Scientist: The target is a periplasmic/secreted protein from Chromobacteriaceae.

Target sequence: MRKNRIKPMLLCCMLAAAAPLASAADGIQLNLSANAQRDVANDQISATLYVQQSNNQAAVLADRLNKATANGLAIGRGYKDVQLSSGSYSTWPSYDKNGKITGWQGRSEIQLKSKDFAQAAELIGKLQQTMLLEGVQFGVSDEARRKAEQSMIPEAIANLKGQAEVAARALGKNVVNIQQLDIGQQSHGFRPPVMMMKASMAGAEAANVSQPDLQPGQTQLQLQVSGKVELK

Starting binder: GSSDADDAADRDFQIMILQLLMMLAQLQRQRQRGDFDDEEFREEIREIRDMIADLIKDGKGDNPALQDLMEEFESLQ

Computed backbone of the complex, before any changes:
């Protein structure tokens, strides 16, 4: 007769049931979240260059835009520390006053990224002979972003542990273990660069802002961690 | 160290070149619109000229990026 196999499960449940309030006093799980923040220097330049042209024939326009962009990309291949790639491409018709198509306009872009400001400045200077510079922005490179986010993990976990220790003291318990941890990456703060102004600062004239100061600036990165912490 | 000072001076020079390239792009767009007689346009030309002169005084006049920029700047006047 093997009736005892059914009863052992009830006995295990009884042992678990006999401990739940003692386990609540001896072991409590907390669900917590914490953040770390870091201002990271912008170490990367990005730029957009473009050509915009018109032609009566759409096929001729497309050929000229493609050739101008291909030439720009070819010049960029001489710059090993500059990433140069195709950007947006668009064409649209021109109309007369009667709504009849009279020609075509188009725009083709090149995107530039680099951590090497000298090569970027030289390449942009060469490209401006045949293209227009739309703008220059500073940002955080993927490498610097990953490095900073990795360095924030210990800080975010320390913040989580600190919160758990405050809760443990209020409950008369101790922090025992982190049982589960989720590490997420959050949004960035963007600070657009401003153009460099003349170095003359003789008197702060309130209305005399002739040129913006072009400074790389910083980006604020945030890292959030969430987890379950065991107290006993 | 003097190596940190040389790196900072080189970075400042490259930032100045980037600023001049941005200002030149603004002039090129204004030229396409035909705005050469605007007082704001003339002020921008004076500022570019002054910045280039400062770089030449600092011994940067032989820099190839600055030379290319100066040629394009003269072509817009």
């Amino acid at each position: 007769m093997r009736k005892n196999r059914i009863k052992p499960m009830l006995l295990c449940c009884m042992l678990a049931a006999a401990a739940p309030l003692a386990s609540a006093a001896d072991g409590i799980q907390l669900n917590l979240s914490a953040n770390a923040q870091r201002d990271v220097a912008n170490d990367q330049i990005s730029a957009t260059l473009y050509v915009q042209q018109s032609n009566n024939q759409a096929a001729v326009l497309a050929d000229r835009l493609n050739k101008a962009t291909a030439n720009g990309l070819a010049i960029g291949r001489g710059y090993k520390d500059v990433q140069l790639s195709s950007g947006s491409y668009s064409t649209w018709p021109s109309y007369d006053k009667n709504g009849k198509i009279t020609g075509w306009q188009g725009r083709s872009e090149i995107q530039l990224k680099s951590k090497d400001f000298a090569q970027a400045a030289e390449l942009i200077g060469k490209l401006q002979q045949t293209m227009l510079l739309e703008g220059v922005q500073f940002g955080v490179s993927d490498e610097a972003r990953r490095k900073a986010e990795q360095s924030m993990i210990p800080e975010a976990i320390a913040n989580l542990k600190g919160q758990a220790e405050v809760a443990a003291r209020a409950l008369g318990k101790n922090v025992v273990n982190i049982q589960q941890l989720d590490i997420g990456q959050q949004s960035h703060g963007f600070r657009p660069p401003v153009m460099m102004m003349k170095a003359s600062m003789a008197g702060a004239e309130a209305a005399n802002v002739s040129q913006p100061d072009l400074q790389p600036g910083q980006t604020q990165l945030q890292l959030q961690v969430s987890g379950k912490v065991e107290l006993k | 160290g003097s190596s940190d000072a040389d790196d900072a001076a080189d970075r400042d020079f490259q930032i100045m070149i980037l600023q001049l390239l941005m200002m030149l792009a603004q002039l090129q767009r204004q030229r396409q619109r035909g705005d050469f007689d605007d007082e704001e346009f003339r002020e921008e030309i004076r500022e570019i000229r002054d910045m280039i002169a400062d770089l030449i005084k600092d011994g940067k006049g032989d820099n190839p990026a600055l030379q290319d920029l100066m040629e394009e700047f003269e072509s817009l006047q």

All structures and binding outcomes here are computed, not measured. Up, down, or flat: how does the binder replacement Met22Gln affect predicted binding?

Colleague: Down. Met22, in the binder's first helix, rests against target Leu133, Gly135, Val136 and Met195. Glutamine keeps only Val136, adding a hydrogen bond to its backbone. The pose shifts, and binder Asp68 loses its salt bridge to target Lys126. The new bond probably cannot repay the lost hydrophobic packing. The starting design remains our reference, the best so far.

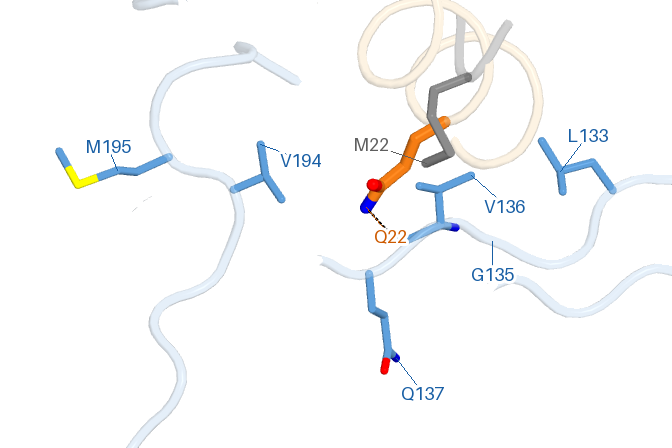
Met22Gln near target Leu133, Val136 and Met195, with the old side chain gray, the new one orange and target residues blue. Here and below, any dashes link polar atoms that lie close in one sampled model; the text counts only contacts that most of the models share.

Scientist: Is predicted binding better after Glu44Ile, or not?

Colleague: Not. It's far worse, and the binder cannot be placed with confidence. Glu44, in its second helix, has no lasting target contact, so contacts don't explain the loss.

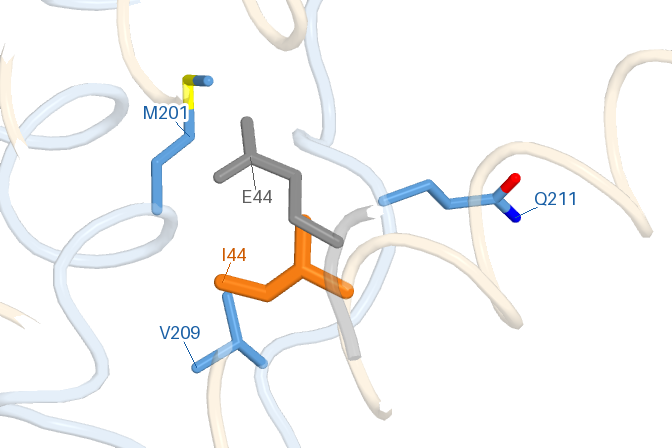
Glu44Ile with target Met201, Val209 and Gln211.

Scientist: Briefly, how do Arg29Asp and Gln32Asn together change binding?

Colleague: They sharply erode predicted binding, leaving no reliable pose. In the binder's first helix, Arg29 hydrogen-bonds to the backbone of target Leu133, while Gln32 grazes target Leu132. Aspartate cannot donate that bond, which may matter, but either replacement could be responsible.

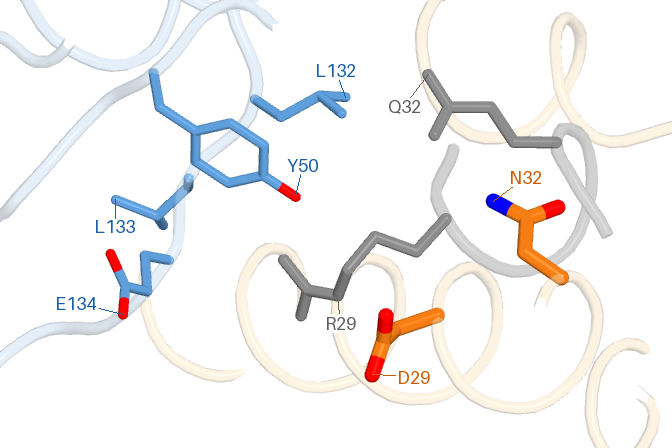
Arg29Asp and Gln32Asn with target Tyr50, Leu132 and Leu133.

Scientist: Up, down, or flat for the variant with Gln19Ile and Glu47Met?

Colleague: Far down in the prediction, with the pose uncertain. Binder Gln19 ordinarily touches target Met195 and Leu214 and hydrogen-bonds to the Pro212 backbone, while binder Glu47 bonds to target Ser210. The nonpolar newcomers presumably forfeit both bonds, though their effects can't be separated.

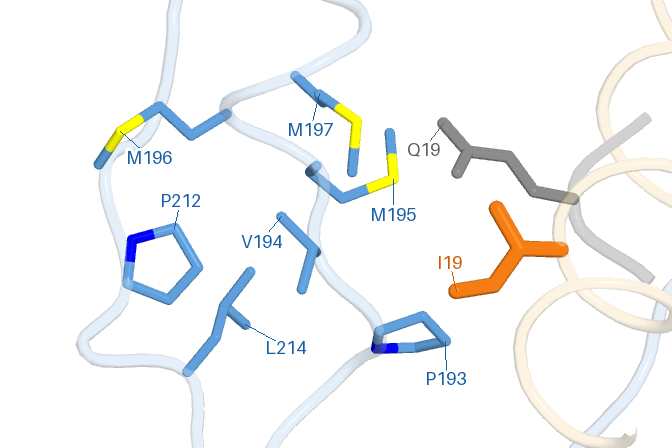
Gln19Ile with target Met195, Pro212 and Leu214.

Scientist: Is binding better after Met16Phe and Leu21Lys?

Colleague: No, it's predicted to be much worse, without a dependable pose. Binder Met16 has no steady partner, but Leu21 lies against Ile124, Gly125 and Gln128 on a target helix. Burying a charge there is a plausible cause, though Phe16 may contribute.

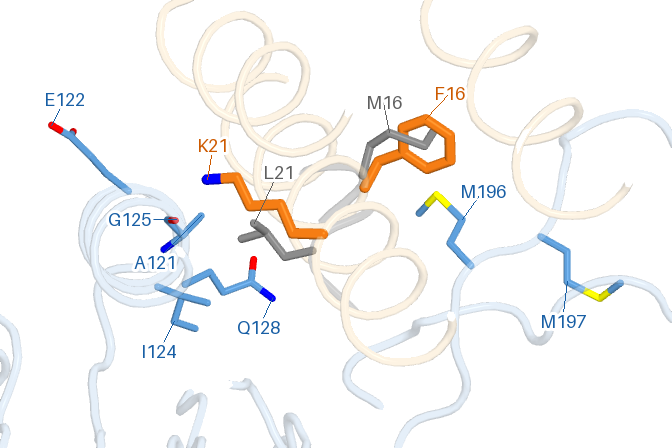
Leu21Lys and Met16Phe laid onto the earlier pose, with target Ile124, Gly125, Gln128 and Met196.

Scientist: What does Glu47Asp do?

Colleague: It erodes modelled binding. From the binder's second helix, Glu47 leans on target Lys198 and hydrogen-bonds to Ser210. Aspartate holds neither, and the pose moves. Since the charge is unchanged, the shorter reach is the likely problem.

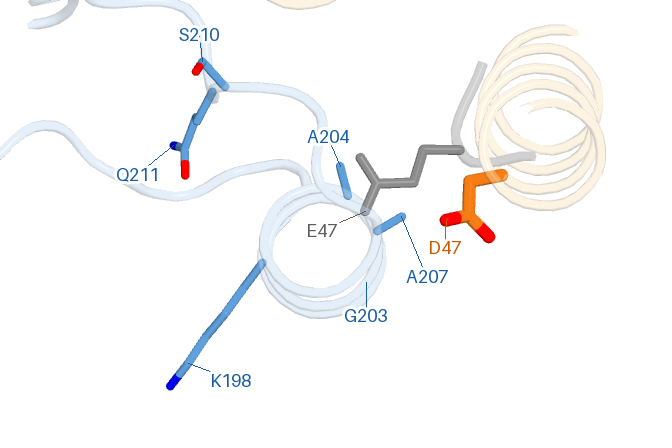
Glu47Asp with target Lys198 and Ser210.

Scientist: Do Gln19Leu and Ala25Ile send predicted binding up, down, or nowhere?

Colleague: Steeply down, with no trustworthy placement. Leucine's side chain cannot reproduce the hydrogen bond to target Pro212, and isoleucine adds bulk where binder Ala25 meets target Leu133. Lost bonding, crowding or both could explain it.

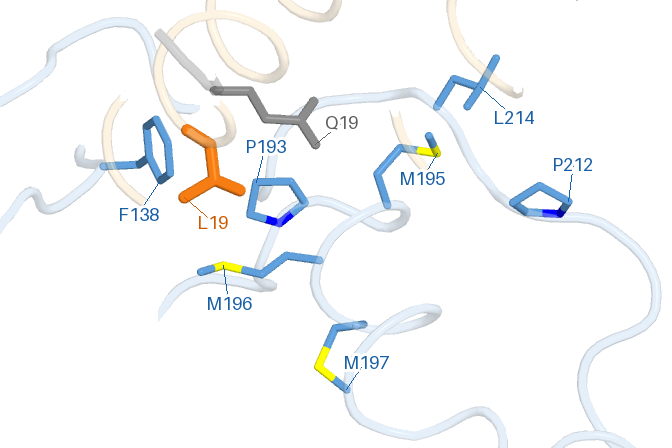
Gln19Leu with target Met195, Pro212 and Leu214.

Scientist: Is binding better with Met22Pro and Asp68Asn, or not?

Colleague: Not. It's computed to be far worse, and the pose is unresolved. Proline removes methionine's long side chain and tends to break helices. Asparagine, in the binder's third helix, lacks the charge for the salt bridge to target Lys126. I suspect the proline, but this variant doesn't isolate it.

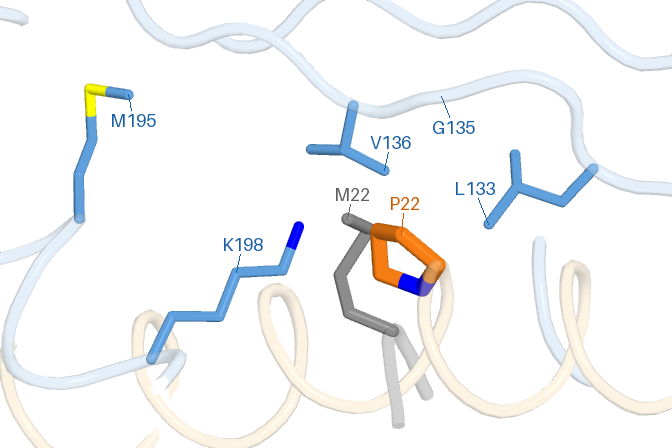
Met22Pro with target Leu133, Val136 and Met195.

Scientist: How, briefly, does Arg33Tyr change the starting design's binding?

Colleague: It boosts predicted binding, and this variant becomes the reference. The pose shifts, but neither side chain at this first-helix position holds a target contact, so direct contacts don't explain the gain.

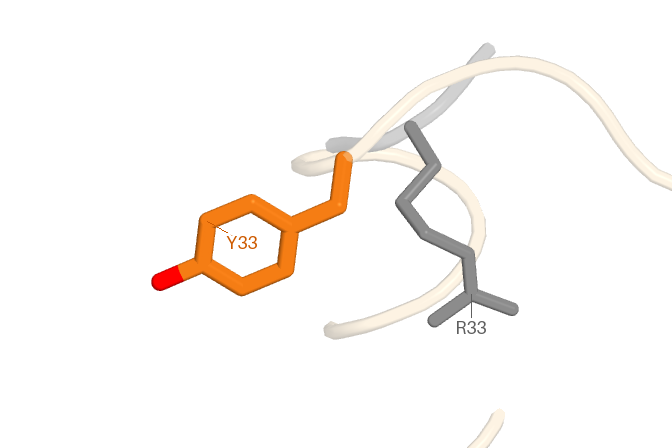
Arg33Tyr, with no target residue close enough to draw.

Scientist: On that reference, are Met22Ile and Gln28Trp up, down, or flat?

Colleague: Well down, by prediction, with no convincing pose. In the reference, binder Met22 touches target Leu133 and Val136, and binder Gln28 touches target Leu132. A shorter, branched isoleucine or a bulky tryptophan might fit these strand residues poorly.

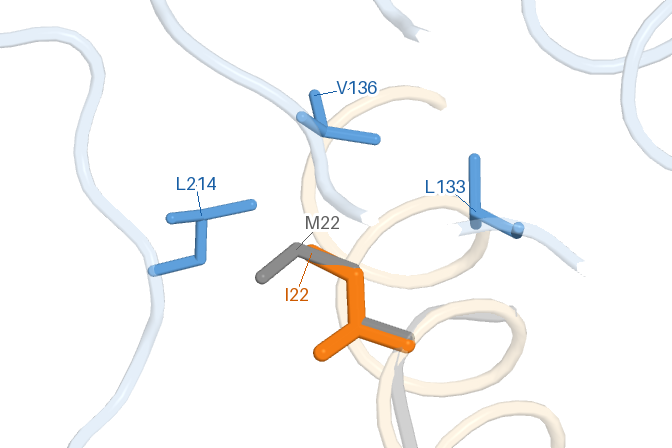
Met22Ile laid onto the earlier pose, with target Leu133, Val136 and Leu214.

Scientist: Is expected binding better after Leu18Tyr and Gln28Met?

Colleague: No, much worse, and the placement is uncertain. Leu18, on the binder's first helix, nestles among target Ile45, Ala121 and Phe138. Tyrosine may be too large or polar for that hydrophobic patch, although replacing binder Gln28 beside target Leu132 could also hurt.

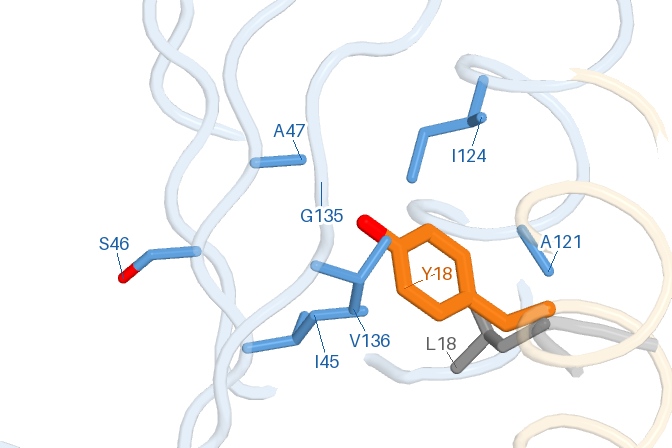
Leu18Tyr laid onto the earlier pose, with target Ile45, Ala121 and Ile124.

Scientist: Explain how Asp68Ile changes binding.

Colleague: It boosts computed binding and joins Tyr33 in the reference. The salt bridge to target Lys126 gives way to packing against Gly125 and Lys126. Binder Ala65 gains contact with target Ala121, while binder Gln19 loses its bond to target Pro212 and binder Leu21 leaves target Gly125. Glycine's exposed backbone and lysine's hydrocarbon stem apparently suit a nonpolar partner.

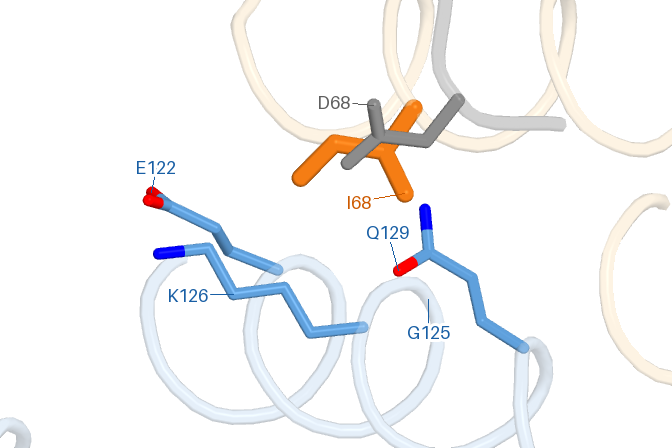
Asp68Ile with target Glu122, Gly125 and Lys126.

Scientist: Up, down, or flat for Leu18Lys?

Colleague: Predicted binding goes far down, and no reliable pose emerges. Leucine's partners, target Ile45, Ala121 and Phe138, offer nothing to offset a buried charge. This lone replacement suggests the position needs a hydrophobic side chain.

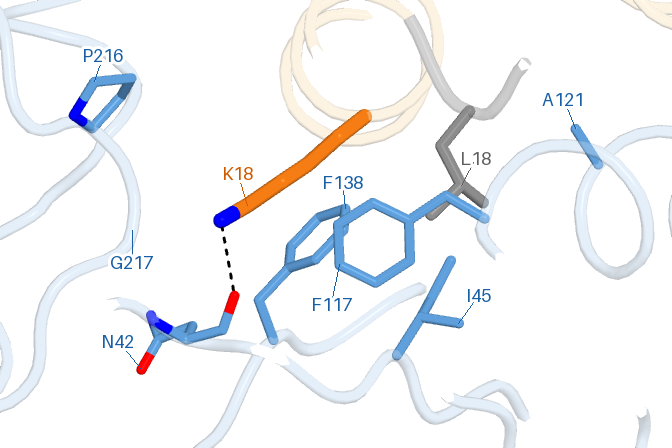
Leu18Lys with target Ile45, Ala121 and Phe138.

Scientist: Is binding better after Met22Trp, or not?

Colleague: Not. It's predicted to be worse. Here binder Met22 touches target Val136 and Met196, whereas tryptophan spreads over Leu133, Glu134, Gly135, Met195 and Met197. Contacts also appear elsewhere, though binder Arg29 loses target Leu132. Broader contact evidently isn't enough, and flexible methionine may simply fit better.

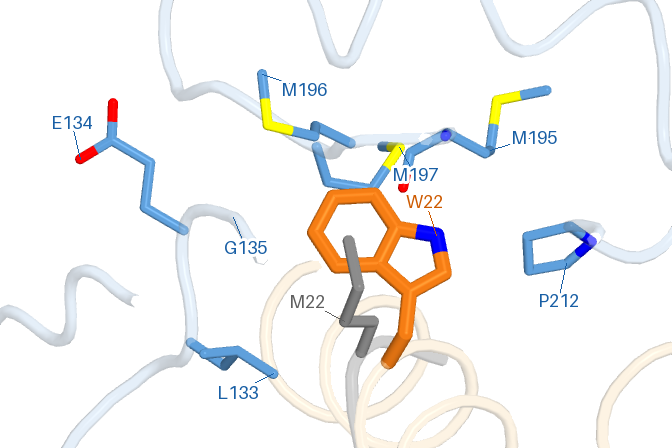
Met22Trp with target Leu133, Glu134, Gly135 and Met195.

Scientist: In short, what do Ala25Gly and Gln26Glu do?

Colleague: They boost modelled binding, and both enter the reference. In the binder's first helix, Ala25 rests on target Leu133, while glycine only brushes target Gln128 and Leu133. Binder position 26 has no steady partner either way, and binder Gln28 loses target Leu132. These contacts don't explain the gain, and neither replacement can be credited alone.

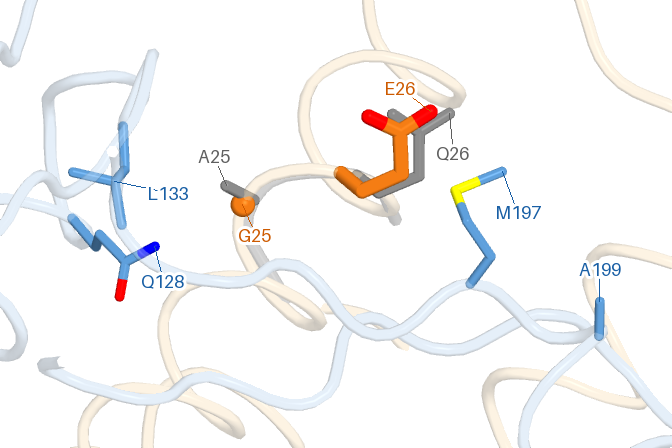
Ala25Gly and Gln26Glu with target Gln128 and Leu133.

Scientist: Up, down, or flat with Gln19Asn and Glu44Arg?

Colleague: About flat in the prediction, so the reference stays. There, binder Gln19 hydrogen-bonds to the backbones of target Pro212 and Leu214, and asparagine keeps the Leu214 bond. Arginine loses binder Glu44's faint contact with target Gln211, and binder Ile15 leaves target Leu214. Retaining an amide may be why position 19 tolerates this change.

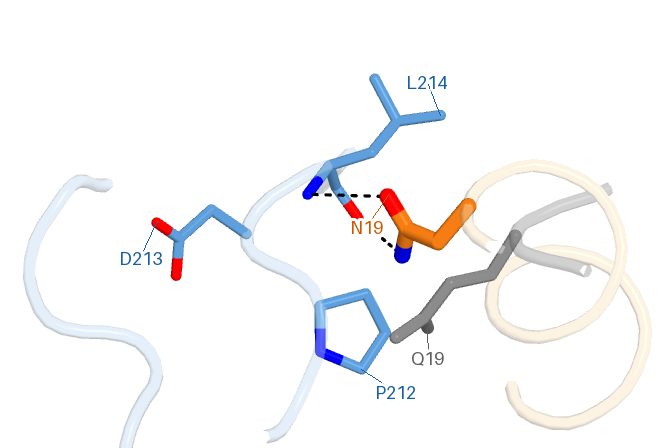
Gln19Asn with target Pro212, Asp213 and Leu214.

Scientist: Which design is best overall?

Colleague: The one carrying Ala25Gly, Gln26Glu, Arg33Tyr and Asp68Ile. It is predicted to bind far better than the start, with a confidently modelled interface.

Final binder: GSSDADDAADRDFQIMILQLLMMLGELQRQRQYGDFDDEEFREEIREIRDMIADLIKDGKGDNPALQILMEEFESLQ

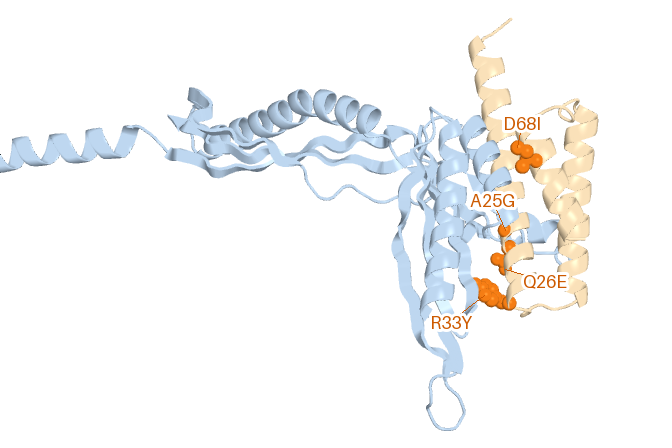
The final complex, with the target pale blue, the binder pale orange and side chains that differ from the start as orange spheres.

Scientist: What does this target want from a binder?

Colleague: The predictions favor a first helix with a hydrophobic face: Ile15 against target Phe117, Leu214 and Pro216; Leu18 against target Ile45, Ala121 and Phe138; Leu21 along target Ala121, Ile124 and Gln128; and flexible Met22 against target Val136 and Leu214. Beside these, they favor an amide at binder position 19 for bonding to the target backbone.

On the binder's third helix, nonpolar Ile68 against target Glu122, Gly125 and Lys126 fares better than a salt bridge. Glutamate beats aspartate at binder position 47, although it lies outside the final interface. Binder Tyr33 and the Gly25 and Glu26 pair help for unclear reasons.

The predictions disfavor lysine at binder position 18, glutamine or tryptophan at 22, and isoleucine at 44. Less certainly, because the evidence comes from paired replacements, they also argue against tyrosine at 18, nonpolar residues at 19, lysine at 21, proline or isoleucine at 22, and aspartate at 29.